# Designing a minibinder for an alginate lyase 2 domain-containing protein

The target is an alginate lyase 2 domain-containing protein from Actinomycetes.

Target sequence: MQWILAPVLVFGTLTPLPVAAPQPACGHPAQVLDLKSWKLTLPTGSKGHPTEVKQPALATYEAAPWFTPDAQCDGVRFRAAVNGVTTSGSGYPRSELREMSPDGSREASWSTTSGTSTLEVDEAVTHLPRTKDHVVTAQIHDRDEDVTVFRLEGSKLYVTKGDDTHYRLVTSDYRLGTRFRARFVAGGGQVRAYYNDHLVATTSVDSSGDYFKAGVYTQANCGNSEPCSADNYGEVTVYGLRVSHQG

Starting binder sequence: VTADDLRRFLERFRAAYPEVTKNKDMDFAVRMLRLFMDQNGVRSLEDLDRLAREGPERLRKALRKLQR

Computed backbone of the complex, before any changes:
Amino acid sequence: MQWILAPVLVFGTLTPLPVAAPQPACGHPAQVLDLKSWKLTLPTGSKGHPTEVKQPALATYEAAPWFTPDAQCDGVRFRAAVNGVTTSGSGYPRSELREMSPDGSREASWSTTSGTSTLEVDEAVTHLPRTKDHVVTAQIHDRDEDVTVFRLEGSKLYVTKGDDTHYRLVTSDYRLGTRFRARFVAGGGQVRAYYNDHLVATTSVDSSGDYFKAGVYTQANCGNSEPCSADNYGEVTVYGLRVSHQG
Amino acid sequence: VTADDLRRFLERFRAAYPEVTKNKDMDFAVRMLRLFMDQNGVRSLEDLDRLAREGPERLRKALRKLQR
């Protein structure tokens, strides 16, 4: 009489490979990033009057393809195409956060000479527009003008000083999708900029009415980049976002 | 408003603010000025001249940003 070896077949548990771990629903961008102290400007709306989203609406807001969680649910994609709506003071489109008070009720306004103000953004540039392949990813802006920003031009990442868009070269070999930490530390009449925790610029500046911005500010439009279509865009994925003020 | 009108405007304006069109060809600068005018509802040379008289710093800043 035979043995039970045949029961090995019964382990029809030779069944298919295990199911991949479920992909959780990301929910909204505000479930990925802490957006309480921010408002959003989008490249949508009417000419000179882009869509703005404030708290509390921002807490549940999503707008593909401009502002949506990434596929891994560990970041938020900010996208602005060259044909996007712009503000009246700029000819370039954005999907970009503007710093607000801690509760999101008022626009942030600080100074480079009072206390210490810090922005840290864990991010990657994930797409560039064609022809003029330039984006801004993070800014200090005062009441009137940008003070200093992180600007990518092709593979060259810069920290700027006002109109000097090439003030400091951070790296010349940036590859799209490479994740990095950008950090601004403002205080004592200066701004220190860090790339992956390395100091890359110190800028003397005495300004007031200051605030941070983060996301994508595409530095191209239909006047200097073709095709004039939604497929021609800048994109930044933000994986971490933190603002602090001390003093 | 013709391209030549806008070129002549920019030649006058850049005399006071040379950084506005520095290192840019004039055809590009004219296209940026048309884009500014459209975005701000400026429809005539008279309105553009008035804007430049009354708010030259705003116009300078906007044109500089478009050329970055």
């Amino acid at each position: 009489m035979q043995w039970i070896l045949a029961p090995v077949l019964v382990f029809g548990t030779l069944t298919p490979l295990p199911v991949a771990a479920p992909q959780p629903a990301c929910g909204h961008p505000a479930q990925v990033l802490d957006l309480k102290s921010w408002k959003l400007t989008l490249p949508t709306g009417s000419k000179g009057h882009p869509t703005e989203v404030k708290q509390p609406a921002l807490a549940t807001y999503e707008a593909a393809p401009w502002f949506t969680p990434d596929a891994q649910c560990d970041g938020v994609r900010f996208r602005a195409a060259v044909n996007g709506v712009t503000t009246s003071g700029s000819g370039y489109p954005r999907s970009e956060l503007r710093e607000m008070s801690p509760d999101g009720s008022r626009e942030a306004s600080w100074s480079t000479t009072s206390g210490t103000s810090t922005l840290e953004v864990d991010e990657a540039v994930t797409h560039l527009p064609r022809t003029k392949d330039h984006v801004v990813t993070a800014q200090i802006h005062d009441r009137d003008e940008d003070v200093t920003v992180f600007r990518l031009e092709g593979s060259k990442l810069y920290v700027t000083k006002g109109d000097d868009t090439h003030y400091r070269l951070v790296t010349s070999d940036y590859r799209l999708g490479t994740r990095f930490r950008a950090r601004f530390v403002a205080g004592g009449g200066q701004v220190r900029a860090y790339y992956n925790d390395h100091l890359v610029a110190t800028t003397s500046v005495d300004s007031s009415g200051d605030y941070f911005k983060a996301g994508v500010y595409t530095q191209a439009n239909c006047g200097n980049s073709e095709p004039c279509s939604a497929d021609n865009y800048g994109e930044v994925t933000v994986y971490g976002l933190r603002v602090s003020h001390q003093g | 408003v013709t391209a030549d009108d806008l070129r002549r405007f920019l030649e006058r304006f850049r005399a006071a603010y040379p950084e506005v069109t520095k290192n840019k060809d004039m055809d590009f600068a004219v296209r940026m000025l048309r884009l500014f005018m459209d975005q701000n509802g400026v429809r005539s040379l008279e309105d553009l001249d008035r804007l430049a008289r009354e708010g030259p710093e705003r116009l300078r800043k906007a044109l500089r940003k478009l050329q970055r």

Every structure and binding outcome here is a computed prediction, not a measurement.

## Helices 2 and 4 against the target's loops

What happens when L66H puts histidine into the binder's helix 4?

The mutation is predicted to weaken binding, so the starting sequence remains the working design. Leu66 rests against target Gly91 and makes a backbone hydrogen bond to target Tyr92. With histidine, the binder cannot be placed reliably. A polar ring probably fits this spot less well than leucine's nonpolar side chain.

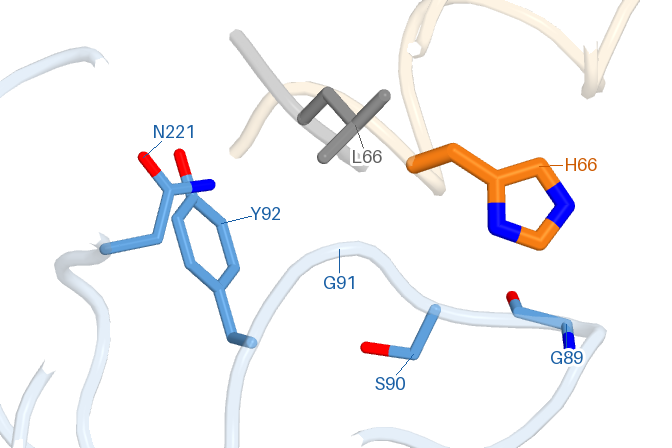
L66H beside target Gly91 and Tyr92, with the old side chain in gray, the new one in orange and target residues in blue. Dashes in these pictures mark polar contacts in a single prediction; the text follows the consensus of the predictions, so the two can differ.

How does N40Q, which lengthens an amide side chain in helix 2, affect binding?

It brings a predicted gain and joins the working design. Asn40 only grazes target Ser88, whereas Gln40 hydrogen bonds to target Thr86 and to the backbone of Gly48 and Thr87. The extra methylene group appears to bring the amide within reach of these loops.

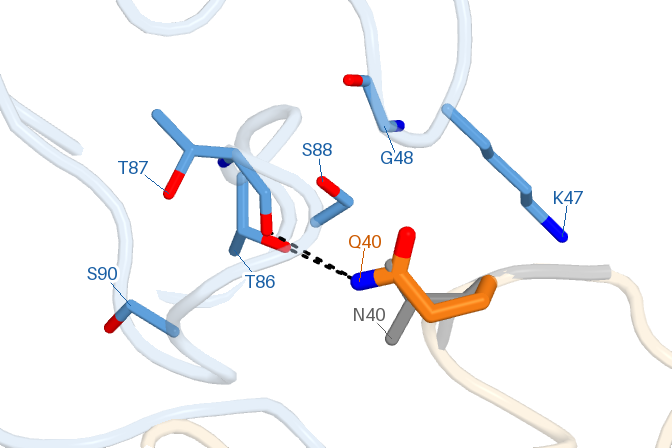
N40Q near target Gly48, Thr86, Thr87 and Ser88, with the old binder overlaid on the new pose.

What does L35Q do, about a turn earlier in the same helix?

The predicted loss is large, and leucine stays. Leu35 makes only light contact with target Asn221 and Gly223, yet the glutamine variant has no dependable bound position. Such faint contacts do not explain the size of the effect.

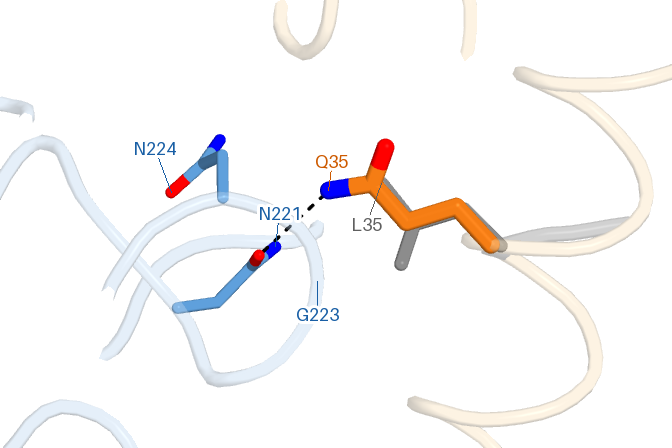
L35Q near target Asn221, Gly223 and Asn224.

How does the working design respond to L35M together with Q40E?

The pair is predicted to weaken binding and is discarded. Met35 settles against target Asn221 more closely than leucine does, but Glu40 loses glutamine's hydrogen bonds and merely brushes target Ser88. Binder Lys61 and Ala62 also lose contact with target Asp144 and Gly89, respectively. This trial cannot separate the two mutations.

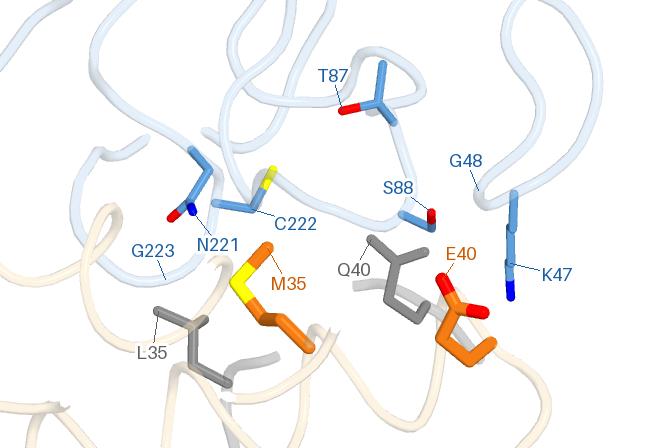
Q40E and L35M near target Gly48, Thr87, Ser88 and Asn221.

And what of Q40E alone?

It gives a large predicted loss, with no trustworthy placement of the binder, so Gln40 is retained. Glutamate has nearly the same shape, but it is negatively charged and cannot donate hydrogen bonds to backbone carbonyls, which may be what the target's Gly48 and Thr87 require. The milder loss in the previous trial suggests that Met35 partly offsets Glu40.

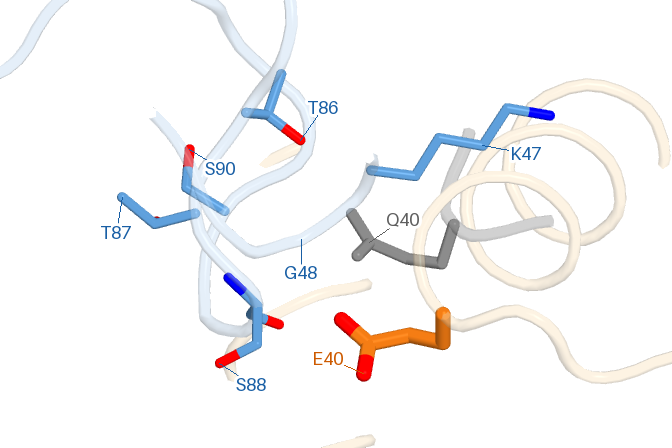
Q40E near target Gly48, Thr86, Thr87 and Ser88.

What follows from L66F, which exchanges one hydrophobic side chain for another?

Binding is predicted to weaken sharply, and the mutation is dropped. In the working design, Leu66 nestles against both Gly91 and Tyr92 of the target, while the phenylalanine variant cannot be docked with confidence. Histidine also brings a loss here, so the site seems to prefer leucine's shape to a rigid ring, polar or not.

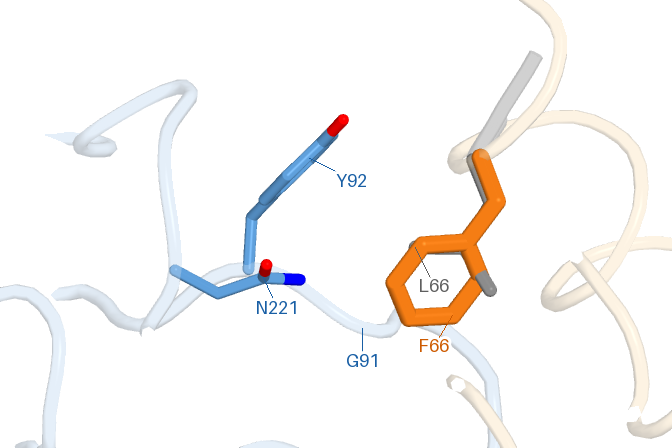
L66F near target Gly91, Tyr92 and Asn221, with the variant overlaid on the earlier design's pose.

## The C-terminus, helix 2 and a binder loop

How do Q40N and R68K fare together?

They produce a large predicted loss and an uncertain binding position, and neither is kept. Q40N undoes the earlier gain. The binder's terminal Arg68 forms salt bridges with target Asp146 and Asp163, touches Thr165 and makes a backbone hydrogen bond to Lys132. Lysine keeps the charge but lacks arginine's broad guanidinium group, although its share of the loss is unknown.

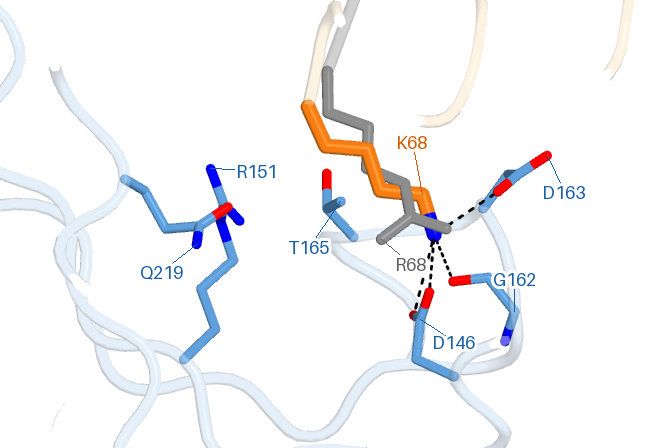
R68K near target Asp146, Arg151, Asp163 and Thr165.

What happens when Q39R and Q40E place opposite charges side by side in helix 2?

The pair is predicted to weaken binding greatly, so both glutamines stay. Binder Gln39 lightly touches target Lys47, Thr86, Gly91 and Asn221, and the variant has no reliable bound arrangement. Because Q40E alone causes a large loss, this trial says little about arginine at position 39.

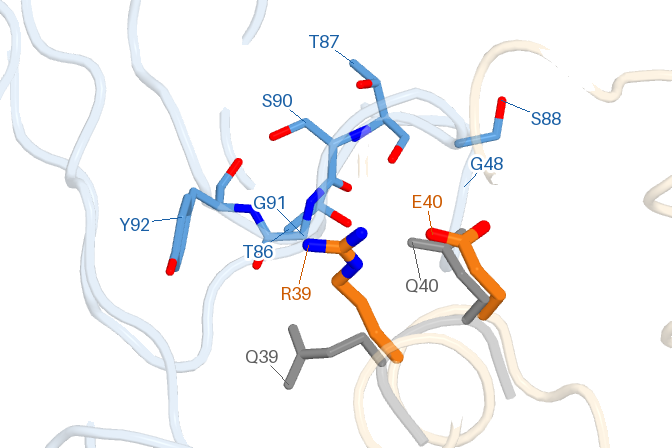
Q40E and Q39R near target Thr86, Thr87 and Gly91, with the variant overlaid on the earlier design's pose.

What is the effect of E19D, which shortens an acidic side chain in a binder loop?

The result is a large predicted gain, and Asp19 enters the working design. Neither glutamate nor aspartate holds a steady contact with the target, so the contacts offer no explanation. Aspartate might favor a loop shape that positions the helices better, but that is conjecture.

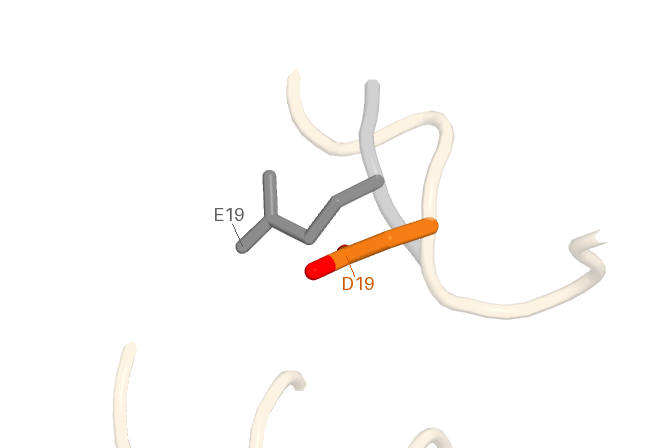
E19D, with no target residue close enough to be drawn.

How does binding respond to K65R in helix 4 combined with R68Q?

It is predicted to weaken severely, and both mutations are set aside. Binder Lys65 only skims target Gly89, Tyr92, His141, Asp146 and Tyr217, whereas Arg68 pairs with target Asp146 and Asp163. The variant's position on the target is unresolved. Removing the charge at position 68 is a plausible cause, though this trial does not isolate it.

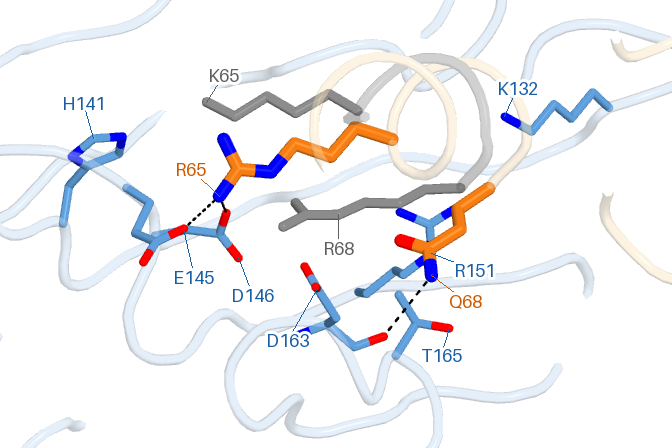
R68Q and K65R near target Lys132, His141, Asp146 and Asp163.

## Helix 2 and the target's Asn221 loop

What comes of pairing F28Y with L35S?

Together they are predicted to strengthen binding, and both are carried forward. Phe28 has no lasting target contact, but Tyr28, with its added hydroxyl, hydrogen bonds to target Asn224. Ser35, like leucine, touches this loop only lightly. Binder Arg31 gains a hydrogen bond to the backbone of target Gly223, and binder Met32 now leans on Asn224, while binder Phe36 loses contact with target Ser88. The helix seems to engage the loop more closely, but neither mutation can be credited alone.

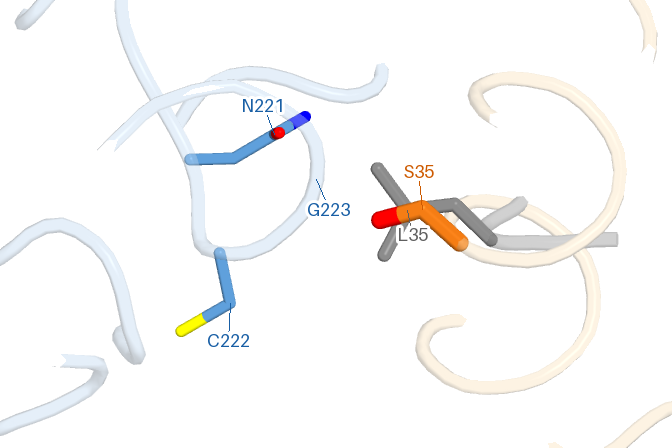
L35S near target Asn221, Cys222 and Gly223.

## The C-terminus and the target's aspartates

What does reversing the terminal side chain's charge with R68E do?

It leads to a large predicted loss, leaving the working design unchanged. Arg68 bridges to target Asp146 and Asp163, and makes backbone hydrogen bonds to target Lys132 and Arg151. With glutamate, no convincing complex emerges, probably because the two aspartates repel another negative charge.

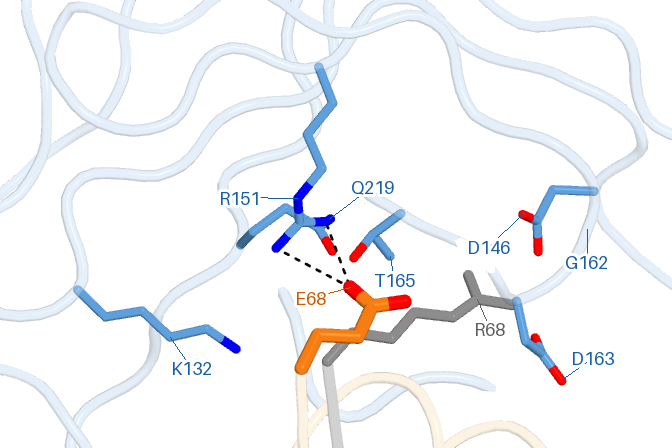
R68E near target Lys132, Asp146, Arg151 and Asp163.

How does the neutral replacement R68Q perform on its own?

It too is predicted to weaken binding greatly, and Arg68 stays. Gln68 keeps the backbone hydrogen bond to target Lys132 and the contact with Thr165, and it hydrogen bonds to Asp163. However, both salt bridges and the bond to Arg151 disappear. Binder Lys65 picks up a salt bridge with target Asp146, apparently too little to compensate. A positive charge at position 68 seems to matter more than polarity alone.

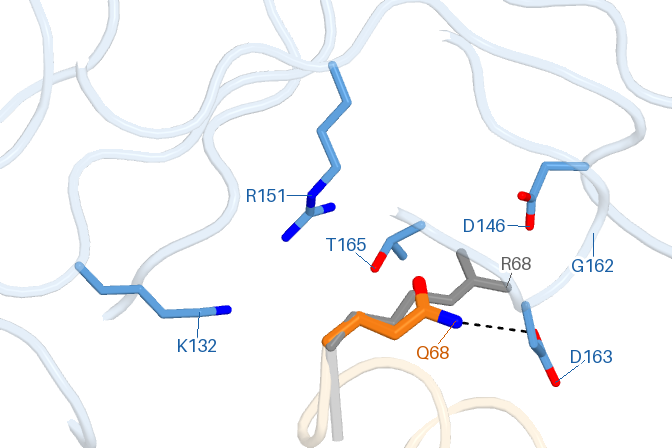
R68Q near target Lys132, Asp146, Asp163 and Thr165.

## Along the target's Ser88 loop

What results from Q40H in helix 2 together with Q67M in helix 4?

The outcome is a predicted loss, and neither mutation is adopted. Gln40 hydrogen bonds to target Thr86 and the Thr87 backbone and lies against Ser88, whereas His40 makes no stable contact. Binder Arg31 and Met32 also lose hold of target Gly223, and binder Phe36 of target Gly91. Position 67 has no steady target contact in either form, making Q40H the likelier cause, though it is not tested alone.

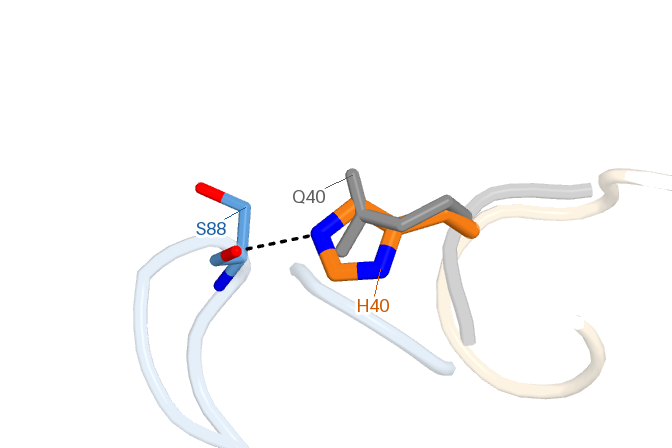
Q40H near target Ser88, with the old binder overlaid on the new pose.

How does R58E, a charge reversal in helix 4, affect binding?

Predicted binding is essentially unchanged, and the working design keeps Arg58. Both arginine and glutamate hydrogen bond to target Ser88 and lie along Ser88 and Gly89. These partners are uncharged, and a serine hydroxyl can donate or accept a hydrogen bond, which may explain why either charge serves.

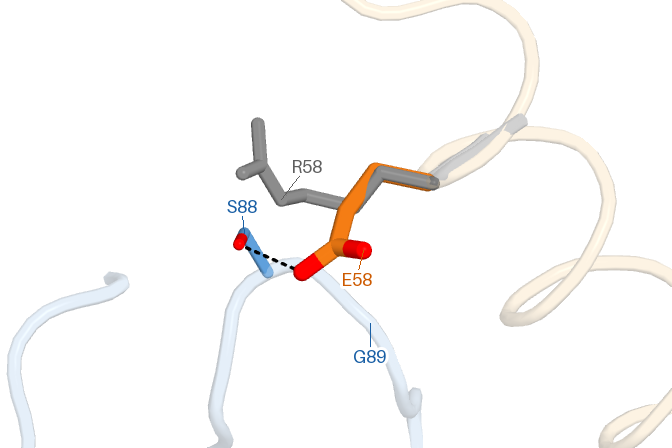
R58E beside target Ser88 and Gly89.

What do K61H and L66I do in combination?

They are predicted to weaken binding markedly, with no well-defined complex, and are left out. Binder Lys61 hydrogen bonds to the backbone of target Asp144 and rests on Glu145, while Leu66 sits against target Gly91 and Tyr92. Histidine is shorter than lysine and mostly neutral, and isoleucine branches closer to the backbone than leucine. Either change could spoil the fit.

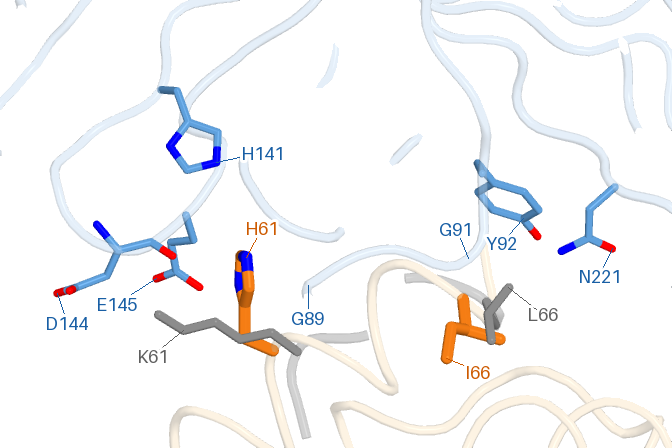
K61H and L66I near target Gly91, Tyr92, Asp144 and Glu145.

## The middle of helix 2

What happens when S35R introduces a long, charged side chain?

A large predicted loss follows, so serine remains. Ser35 sits lightly against target Asn221, Cys222 and Gly223, while the arginine variant cannot be positioned with any certainty. Size alone seems an unlikely reason, since leucine and methionine can be accommodated. Taken with L35Q, the result suggests that long polar side chains suit this spot poorly.

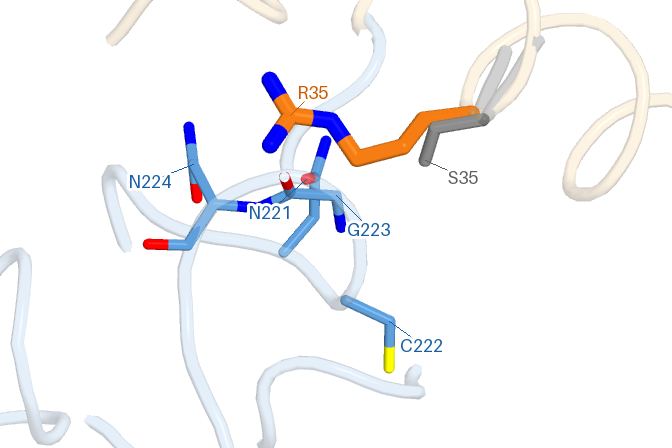
S35R near target Asn221, Cys222 and Gly223, with the variant overlaid on the earlier design's pose.

What does adding a hydroxyl through F36Y change?

Binding is predicted to stay about level, and Phe36 is kept. Phenylalanine rests on target Gly91, whereas tyrosine lies against target Ser88 and hydrogen bonds to its backbone. One contact appears to be traded for another, so a new hydrogen bond need not mean a predicted gain.

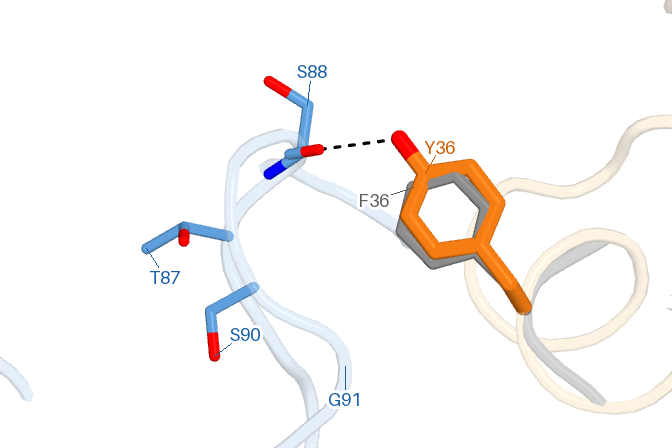
F36Y near target Thr87, Ser88, Ser90 and Gly91.

## What the target wants from a binder

The best design overall carries E19D, F28Y, L35S and N40Q. It is predicted to bind far more strongly than the starting design, with a confidently modelled interface.

Final binder sequence: VTADDLRRFLERFRAAYPDVTKNKDMDYAVRMLRSFMDQQGVRSLEDLDRLAREGPERLRKALRKLQR

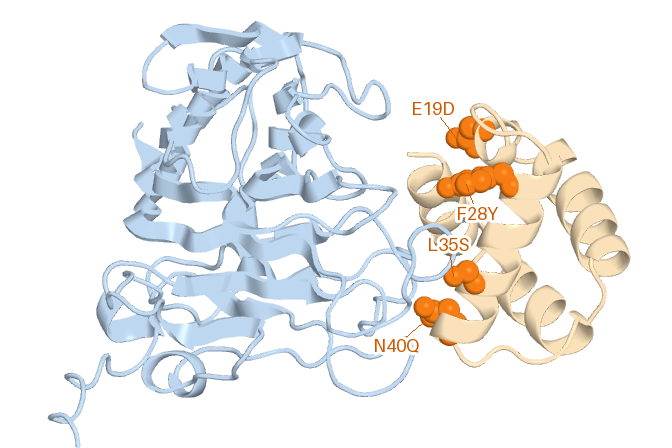
The whole final complex, with the target in pale blue, the binder in pale orange and side chains that differ from the start as orange spheres.

Along helix 4 and the C-terminus, the predictions favor positive side chains facing the target's acidic loops. Binder Arg68 pairs with target Asp146 and Asp163, supported by binder Arg60, Lys61 and Arg64 around target Asp144, Glu145 and Asp163. At position 66, they favor leucine against target Gly91 and Tyr92.

In helix 2, they favor glutamine at position 40, a neutral amide long enough to reach target Thr86 and Thr87. Tyr28 and Ser35 are favored as a pair, with binder Tyr28, Arg31 and Met32 holding target Gly223 and Asn224. Binder Asp38 adds a salt bridge to target Lys47. Away from the interface, Asp19 is favored for reasons the contacts do not reveal.

Position 36 tolerates phenylalanine or tyrosine, and position 58 arginine or glutamate. The predictions argue against glutamate or glutamine at 68, histidine or phenylalanine at 66, glutamine or arginine at 35, and glutamate, the shorter asparagine or probably histidine at 40.